# Notebook: a three-helix minibinder against a Persicobacter hemerythrin domain-containing protein

## The starting design

The target was a hemerythrin domain-containing protein from Persicobacter, and the sequence used may be one domain of it. The binder was a 72-residue minibinder. Every structure and every binding effect in these notes was computed, not observed at the bench.

Target sequence: MPQKPSNPPLKRHPNLVPLSHDHHDSLVFALRIKKYITKVDHKIMQQYILHHWESVMKNHFKEEEGCFLSVVDPQHELIVHFTEDHKAIREYIRQLGTDSPDFEKIARAFSEKLNQHIRFEERQLFPFLQEHLSDQQLEAIGHALSHKTNGCDNFPNPFWKK

Starting design: QKKKKKKDIEDAYKKLEMVKEILEELDEEAKSEYEELLEEVEEEFTAAMNSGNFDEAEQMLIYFMLQIMDLQ

This is the structural model for those sequences.
Amino acid sequence: MPQKPSNPPLKRHPNLVPLSHDHHDSLVFALRIKKYITKVDHKIMQQYILHHWESVMKNHFKEEEGCFLSVVDPQHELIVHFTEDHKAIREYIRQLGTDSPDFEKIARAFSEKLNQHIRFEERQLFPFLQEHLSDQQLEAIGHALSHKTNGCDNFPNPFWKK
Amino acid sequence: QKKKKKKDIEDAYKKLEMVKEILEELDEEAKSEYEELLEEVEEEFTAAMNSGNFDEAEQMLIYFMLQIMDLQ
Repeated sequence: MPQKPSNPPLKRHPNLVPLSHDHHDSLVFALRIKKYITKVDHKIMQQYILHHWESVMKNHFKEEEGCFLSVVDPQHELIVHFTEDHKAIREYIRQLGTDSPDFEKIARAFSEKLNQHIRFEERQLFPFLQEHLSDQQLEAIGHALSHKTNGCDNFPNPFWKK
Repeated sequence: QKKKKKKDIEDAYKKLEMVKEILEELDEEAKSEYEELLEEVEEEFTAAMNSGNFDEAEQMLIYFMLQIMDLQ
């Protein structure tokens, strides 16, 4: 029996909203990896993963790192967790860019790690930032975030449709 | 200003469509248990959109996705 949701909706500071927009798309992306890894050609799945990395996640990670490390002690436990997650995810991307006989296993682990990371940011890191950063620091983050995408996945082979 | 607002509205409803697609892809047991939550989320989403609170509307969709992913 599924448990009732235990987490209330979180109010998101307007200057963090662009990051949450990316998280929506990446949660959908992570779910699709898990759902379709056994149903589509691994080469197509590889193309999908690398496309989403290049068009959404790569810039998203760079923006977060640039913003957060400038306003929070890099040794704070939440920032260490954040940094280690980004490192692990980049390593998964490197592995998934190769022709590995373990592609399915790696893709599943990547999807799970990405899901855990986004949940960590939305439920732990972002609330901490909103509570502890000054208005000026949050303003600086808002100015530093310059999203060039519309936050939609535009992969040309939408295998999840039809 | 008007162009940006129109794009924000379009993006928000596009994300609502994606969320509905995801619900339909869940197995039947999970789908039935989240249909009521989606109805509540969509009601709050629509109210926020009607009030011009686009950030709040999209946050409701992220909330729903987080609930789905808690079980995955």

The binder met the target through helices 1 and 3. On helix 1, K15 hydrogen-bonded to the backbone of target H21 and packed on H24, M18 lay on H24 and V28, and I22 covered V28 and L31. On helix 3, E58 hydrogen-bonded to H21, I62 sat against S20 and H24, Y63 rested on P8 and P9, and M65, L66 and M69 all reached L27. Near the end of that helix, D70 formed salt bridges with target R119 and R123. The surface thus offered histidines, greasy side chains and positive charge. Each design below was compared with the template, meaning the best design so far.

## K15→S and D55→V

This design carried two mutations, K15→S on helix 1 and D55→V on helix 3. In our computational screen, the pair was predicted to weaken binding, so the template stayed. K15 had held the backbone of target H21 and packed on H24; S15 only grazed H24. V55 kept the contact with V17 that D55 had made. The short serine probably reached too little of the target, though the two mutations were not separated.

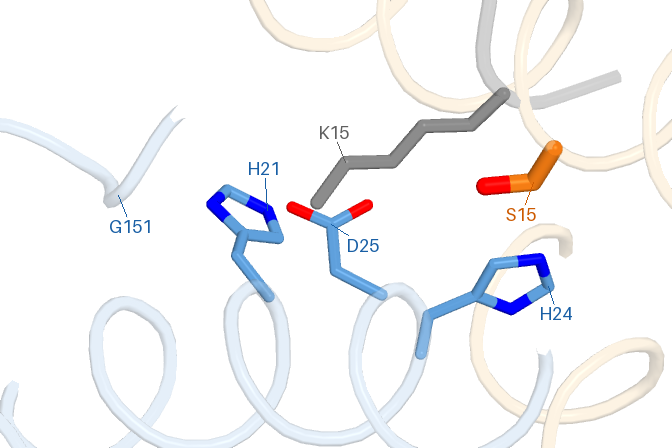
K15→S in close-up, with the old side chain in gray, the new one in orange and target residues H21, H24, D25 and G151 in blue. These views use one predicted model apiece and draw its polar contacts as dashes; a bond that most other predictions lack is treated as absent in the text.

## I62→F

The mutation I62→F was on helix 3, facing the target. Given this change, the model expected diminished binding, and the template stayed. I62 had packed on target S20 and H24. F62 touched more, adding H23, L27 and E122, but M18 lost H24, Q59 lost R12 and M60 lost P9. The larger ring may have cost its neighbors more than it gained.

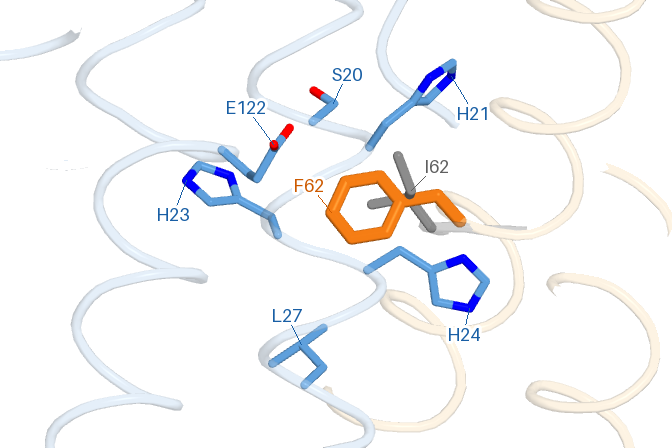
I62→F in close-up, with target residues S20, H21, H23, H24, L27 and E122.

## D11→S and L66→F

Here D11→S on helix 1 was paired with L66→F on helix 3. Upon these mutations, the modelled complex formed less readily, and the template stayed. D11 had made no steady contact, and S11 merely brushed target N150. F66 kept the partners of L66, namely L27, R119 and E122. Elsewhere Q59 lost R12, M60 lost P9 and M69 lost N115. Phenylalanine's extra bulk may have disturbed this stretch, but the pair leaves that open.

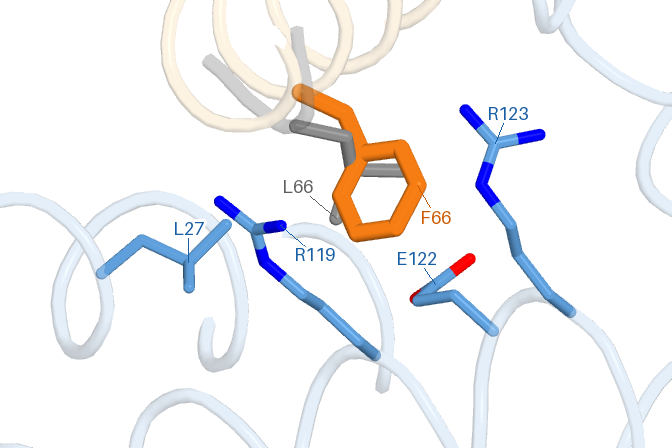
L66→F in close-up, with target residues L27, R119, E122 and R123.

## Y63→F and M65→Y

Both mutations, Y63→F and M65→Y, lay on helix 3. In simulations of the complex, this variant was predicted to bind less favorably than the template, which was kept. F63 still packed on target P8 and P9 and added N7, while Y65 extended M65's contacts with L27 and V28 to H24 and L31. Against that, K15 lost its hydrogen bond to the backbone of H21, and I22 lost L31. The local contacts were broader, so they do not explain the result, and neither mutation can be blamed alone.

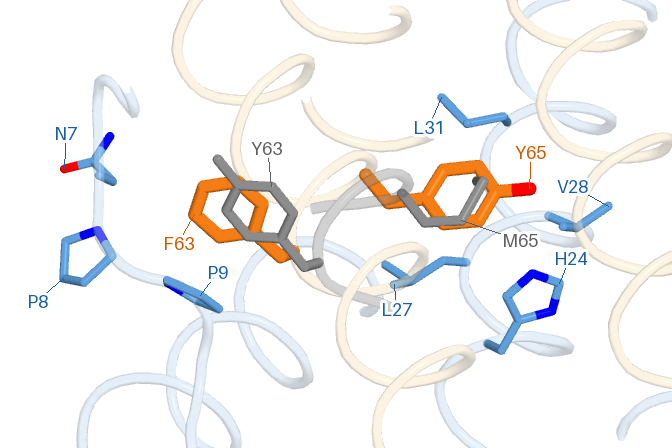
Y63→F and M65→Y in close-up, with target residues N7, P8, P9, H24, L27, V28 and L31.

## E33→L and Y63→L

This design combined E33→L on helix 2 with Y63→L on helix 3. In our computational screen, the pair was predicted to weaken binding severely, and the template stayed. E33 had no steady contact with the target, whereas Y63 had packed on P8 and P9. The model could not place the new complex with confidence, so the new contacts cannot be read. Losing an aromatic ring beside two prolines may have contributed, but so may the exchange of a charged residue for a greasy one at position 33.

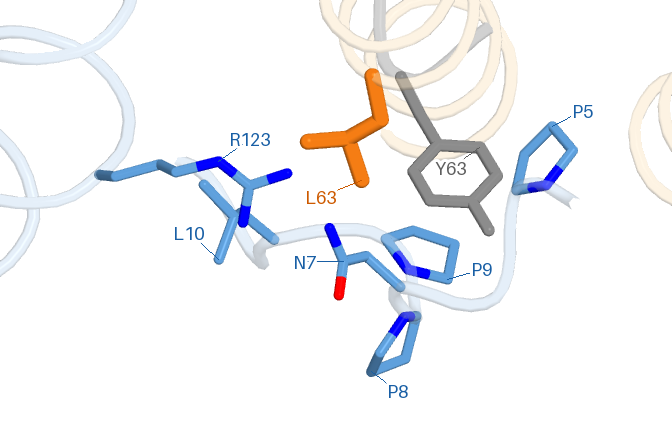
Y63→L in close-up, with target residues P5, N7, P8, P9, L10 and R123.

## K15→Y

The single mutation K15→Y was on helix 1, beside target H21 and H24. Given this change, the model expected improved binding, and K15→Y was carried into the new template. Y15 gave up lysine's hydrogen bond to the backbone of H21 but packed on both H21 and H24. The binder shifted as well: Q59 now hydrogen-bonded to the backbone of R12, while D55 lost V17 and E58 no longer packed on H21. An aromatic ring plausibly suits this pair of histidines better than a flexible lysine chain.

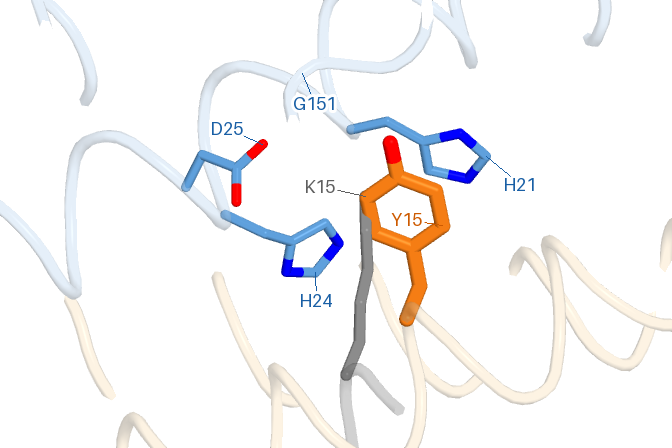
K15→Y in close-up, with target residues H21, H24, D25 and G151.

## M69→N

The mutation M69→N lay near the end of helix 3. Upon it, the modelled complex formed more readily, and M69→N joined the template. In the shifted pose, M69 had packed on target I118, R119 and E122. N69 traded most of that for side-chain hydrogen bonds to the backbone of N115 and R119, while the binder's own backbone kept its hydrogen bond to R119. A small polar amide seems well matched to this polar spot.

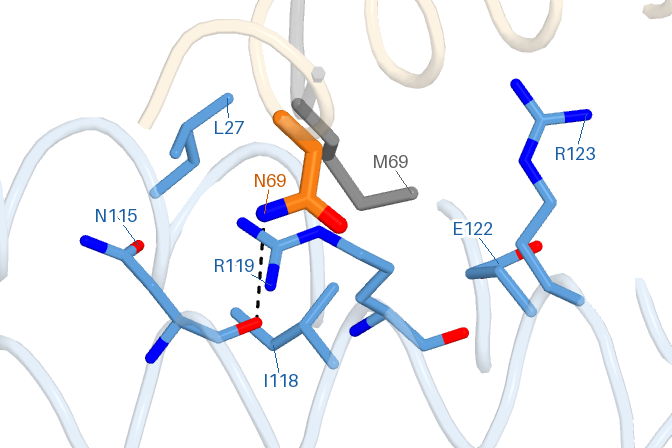
M69→N in close-up, with target residues L27, N115, I118, R119, E122 and R123.

## I22→L and L66→F

This design paired I22→L on helix 1 with L66→F on helix 3. In simulations of the complex, it was predicted to bind less favorably than the template, which was kept. I22 had packed on target L27 and V28; L22 touched L31 instead. F66 held on to E122 and R123 but exchanged L10 for P9. Both side chains stayed greasy, so their altered shapes may have fitted less well. The design does not show which mattered more.

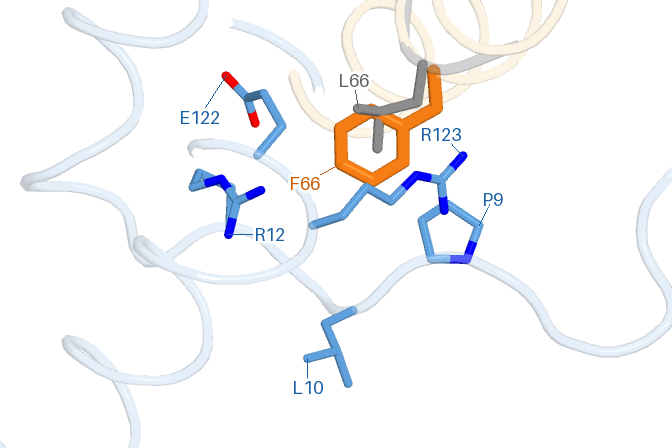
L66→F in close-up, with target residues P9, L10, R12, E122 and R123.

## D11→R

The mutation D11→R was on helix 1, one turn before Y15. In our computational screen, it was predicted to strengthen binding, and D11→R joined the template. D11 had made no steady contact, whereas R11 hydrogen-bonded to target H21 and packed on it. Y15 also gained a hydrogen bond to the backbone of H21, and E25 regained a backbone hydrogen bond to K35. The likely reason is reach: arginine is long and polar enough to engage H21.

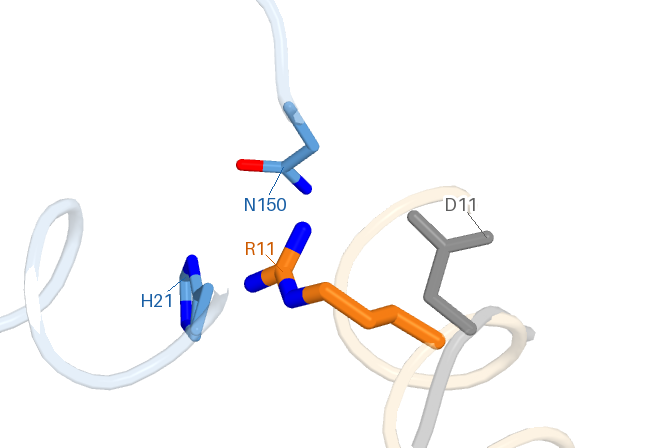
D11→R in close-up, with the old binder laid onto the new pose and target residues H21 and N150.

## E58→Y and L71→Y

Both mutations, E58→Y and L71→Y, were on helix 3. Given the pair, the model expected diminished binding, and the template stayed. E58 had hydrogen-bonded to target H21; Y58 packed on it instead. Position 71 had no steady contact before or after. R11 lost its hydrogen bond to H21, and Y63 lost L10. A bulky ring at 58 may have crowded the area around H21, although L71→Y cannot be excluded as a cause.

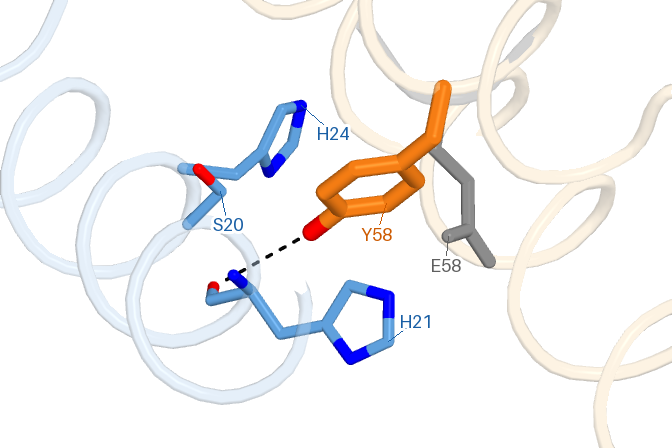
E58→Y in close-up, with target residues S20, H21 and H24.

## M18→Y

The mutation M18→Y was on helix 1, above target H24 and V28. Upon it, the modelled complex formed less readily, and the template stayed. M18 had packed on H24, D25 and V28. Y18 kept H24 and V28, and exchanged D25 for D153, to which it also hydrogen-bonded. Elsewhere, I22 lost R32 and E25 lost W160. The contacts at position 18 looked no poorer, so they do not account for the drop.

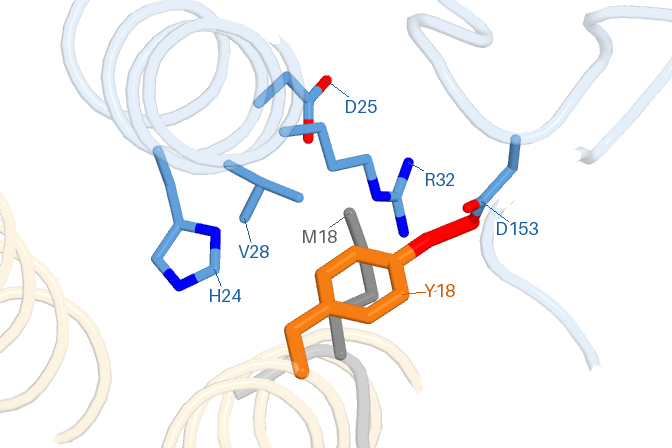
M18→Y in close-up, with target residues H24, D25, V28, R32 and D153.

## L37→Q and N69→K

Here L37→Q on helix 2 came with N69→K on helix 3. In simulations of the complex, this variant was predicted to bind far less favorably than the template, which was kept. L37 had only grazed target K4, and Q37 had no steady contact. N69 had hydrogen-bonded to N115 and to the backbone of L27; K69 lost all of its contacts, and the binder shifted. A positive charge near target R119 and R123 was probably unwelcome, though the mutations came together.

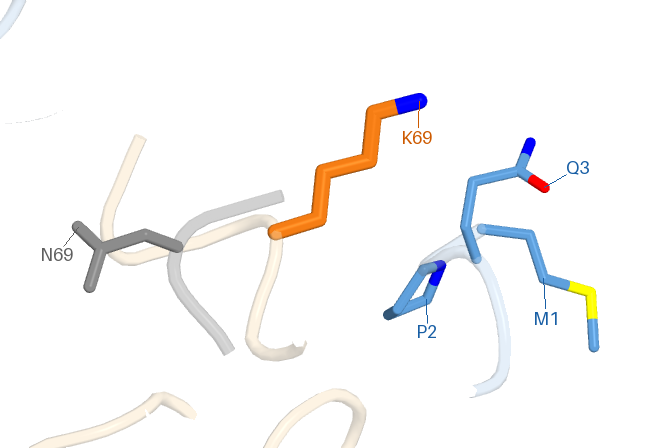
N69→K in close-up, with the old binder laid onto the new pose and target residues M1, P2 and Q3.

## L26→A

The mutation L26→A sat in the loop after helix 1, at the edge of the interface. In our computational screen, it was predicted to weaken binding, and the template stayed. Both L26 and A26 made only slight contact with target K35. Further away, I22 gained V28, while M18 lost D25 and Y63 lost L10. These modest changes do not clearly explain the result.

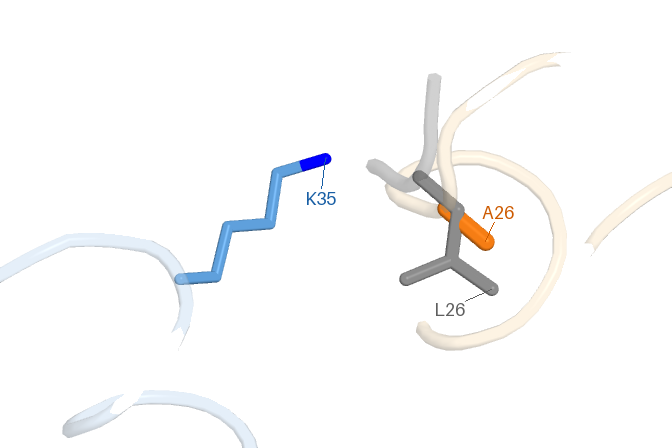
L26→A in close-up, with target residue K35.

## M18→H and E58→S

This design joined M18→H on helix 1 to E58→S on helix 3. Given the pair, the model expected improved binding, and both mutations entered the template. H18 kept M18's packing on target H24 and V28 and added hydrogen bonds to H24 and D153. S58 lost the hydrogen bond that E58 had made to H21 and touched nothing steadily. Histidine, aromatic yet polar, plausibly suits a spot between H24 and D153, but the share owed to E58→S is unknown.

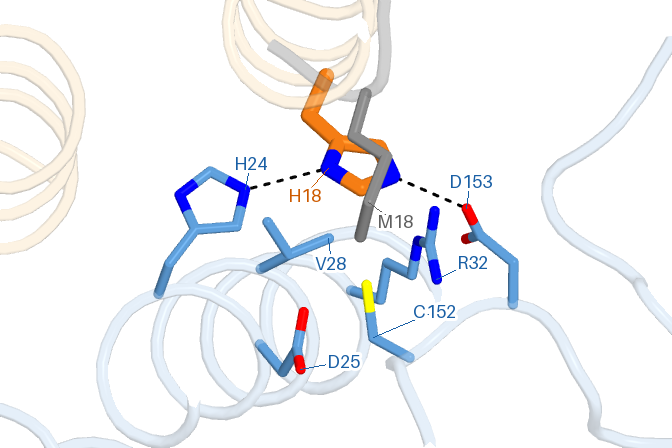
M18→H in close-up, with target residues H24, D25, V28, R32, C152 and D153.

## L37→Q and M65→Y

Two mutations seen earlier in other pairs, L37→Q on helix 2 and M65→Y on helix 3, were combined here. Upon them, the modelled complex formed more readily, and both joined the template. L37 had packed on target Q3 and K4, while Q37 only skimmed P5. Y65 kept M65's contacts with L27 and V28 and added H24. The binder shifted, and E21 gained a salt bridge with R32. Tyrosine's added aromatic surface may have helped, but the pair was not separated.

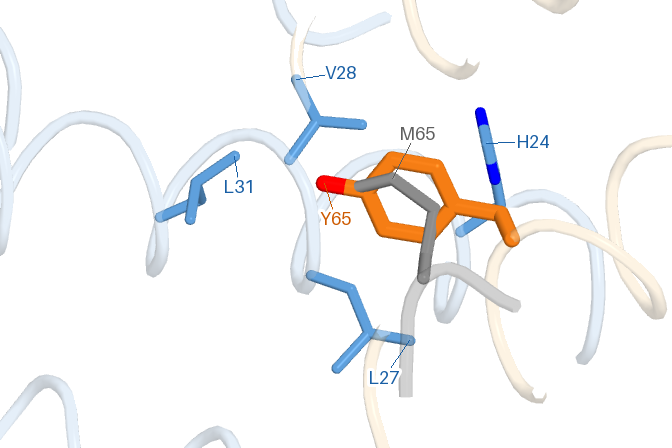
M65→Y in close-up, with target residues H24, L27, V28 and L31.

## Q37→H and E40→I

Both mutations, Q37→H and E40→I, were on helix 2. In simulations of the complex, this variant was predicted to bind far less favorably than the template, which was kept. E40 had formed a salt bridge with target K4, which uncharged I40 could not make. The binder settled in a different pose, with H37 on H24 and V28, and I40 on L31, R32 and K35. Loss of that charge pairing may have contributed, but the two mutations cannot be told apart.

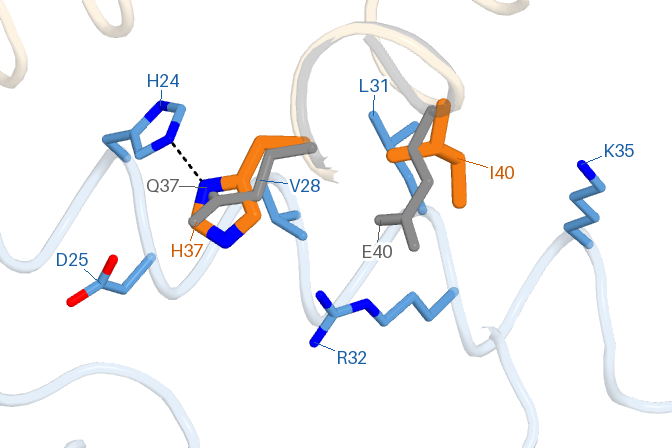
Q37→H and E40→I in close-up, with the old binder laid onto the new pose and target residues H24, D25, V28, L31, R32 and K35.

## The final design

The best design was the template carrying D11→R, K15→Y, M18→H, L37→Q, E58→S, M65→Y and M69→N. Its binding was predicted to be far better than that of the starting design, in a confidently modelled pose.

Final design: QKKKKKKDIERAYKYLEHVKEILEELDEEAKSEYEEQLEEVEEEFTAAMNSGNFDEASQMLIYFYLQINDLQ

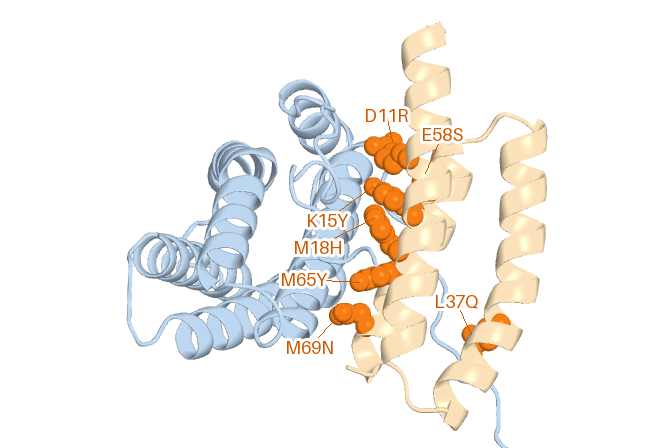
The whole final complex, with the target in pale blue, the binder in pale orange and the side chains that differ from the start as orange spheres.

## What this target wants from a binder

The predictions favored a binder that surrounds target H21 and H24 with aromatic and polar side chains. Y15 and R11 had the clearest support, since each mutation was tested alone. At position 18, histidine did well alongside E58→S, while tyrosine alone did not. At position 65, tyrosine appeared in one weaker pair and one stronger pair, so its value remains tentative.

Along helix 3, the predictions favored isoleucine at 62 over the bulkier phenylalanine. Leucine at 66 also looked preferable, as phenylalanine there was in two weaker pairs. Y63 is best kept, with some doubt, because both of its replacements were tested alongside other mutations. Position 69 called for a small, neutral, polar side chain: asparagine did well alone, and lysine was part of a much weaker pair.

Charge belongs where it can meet the target's positive residues. In the final model, D70 paired with R119 and R123, E21 with R32, E25 with K35, and E40 with K4. Only E40 was mutated, and only in a pair, so keeping these acids is a sensible expectation, not a tested rule. The main things to avoid are added bulk at 62, probably also at 58 and 66, and positive charge at 69. More contacts did not reliably mean stronger predicted binding.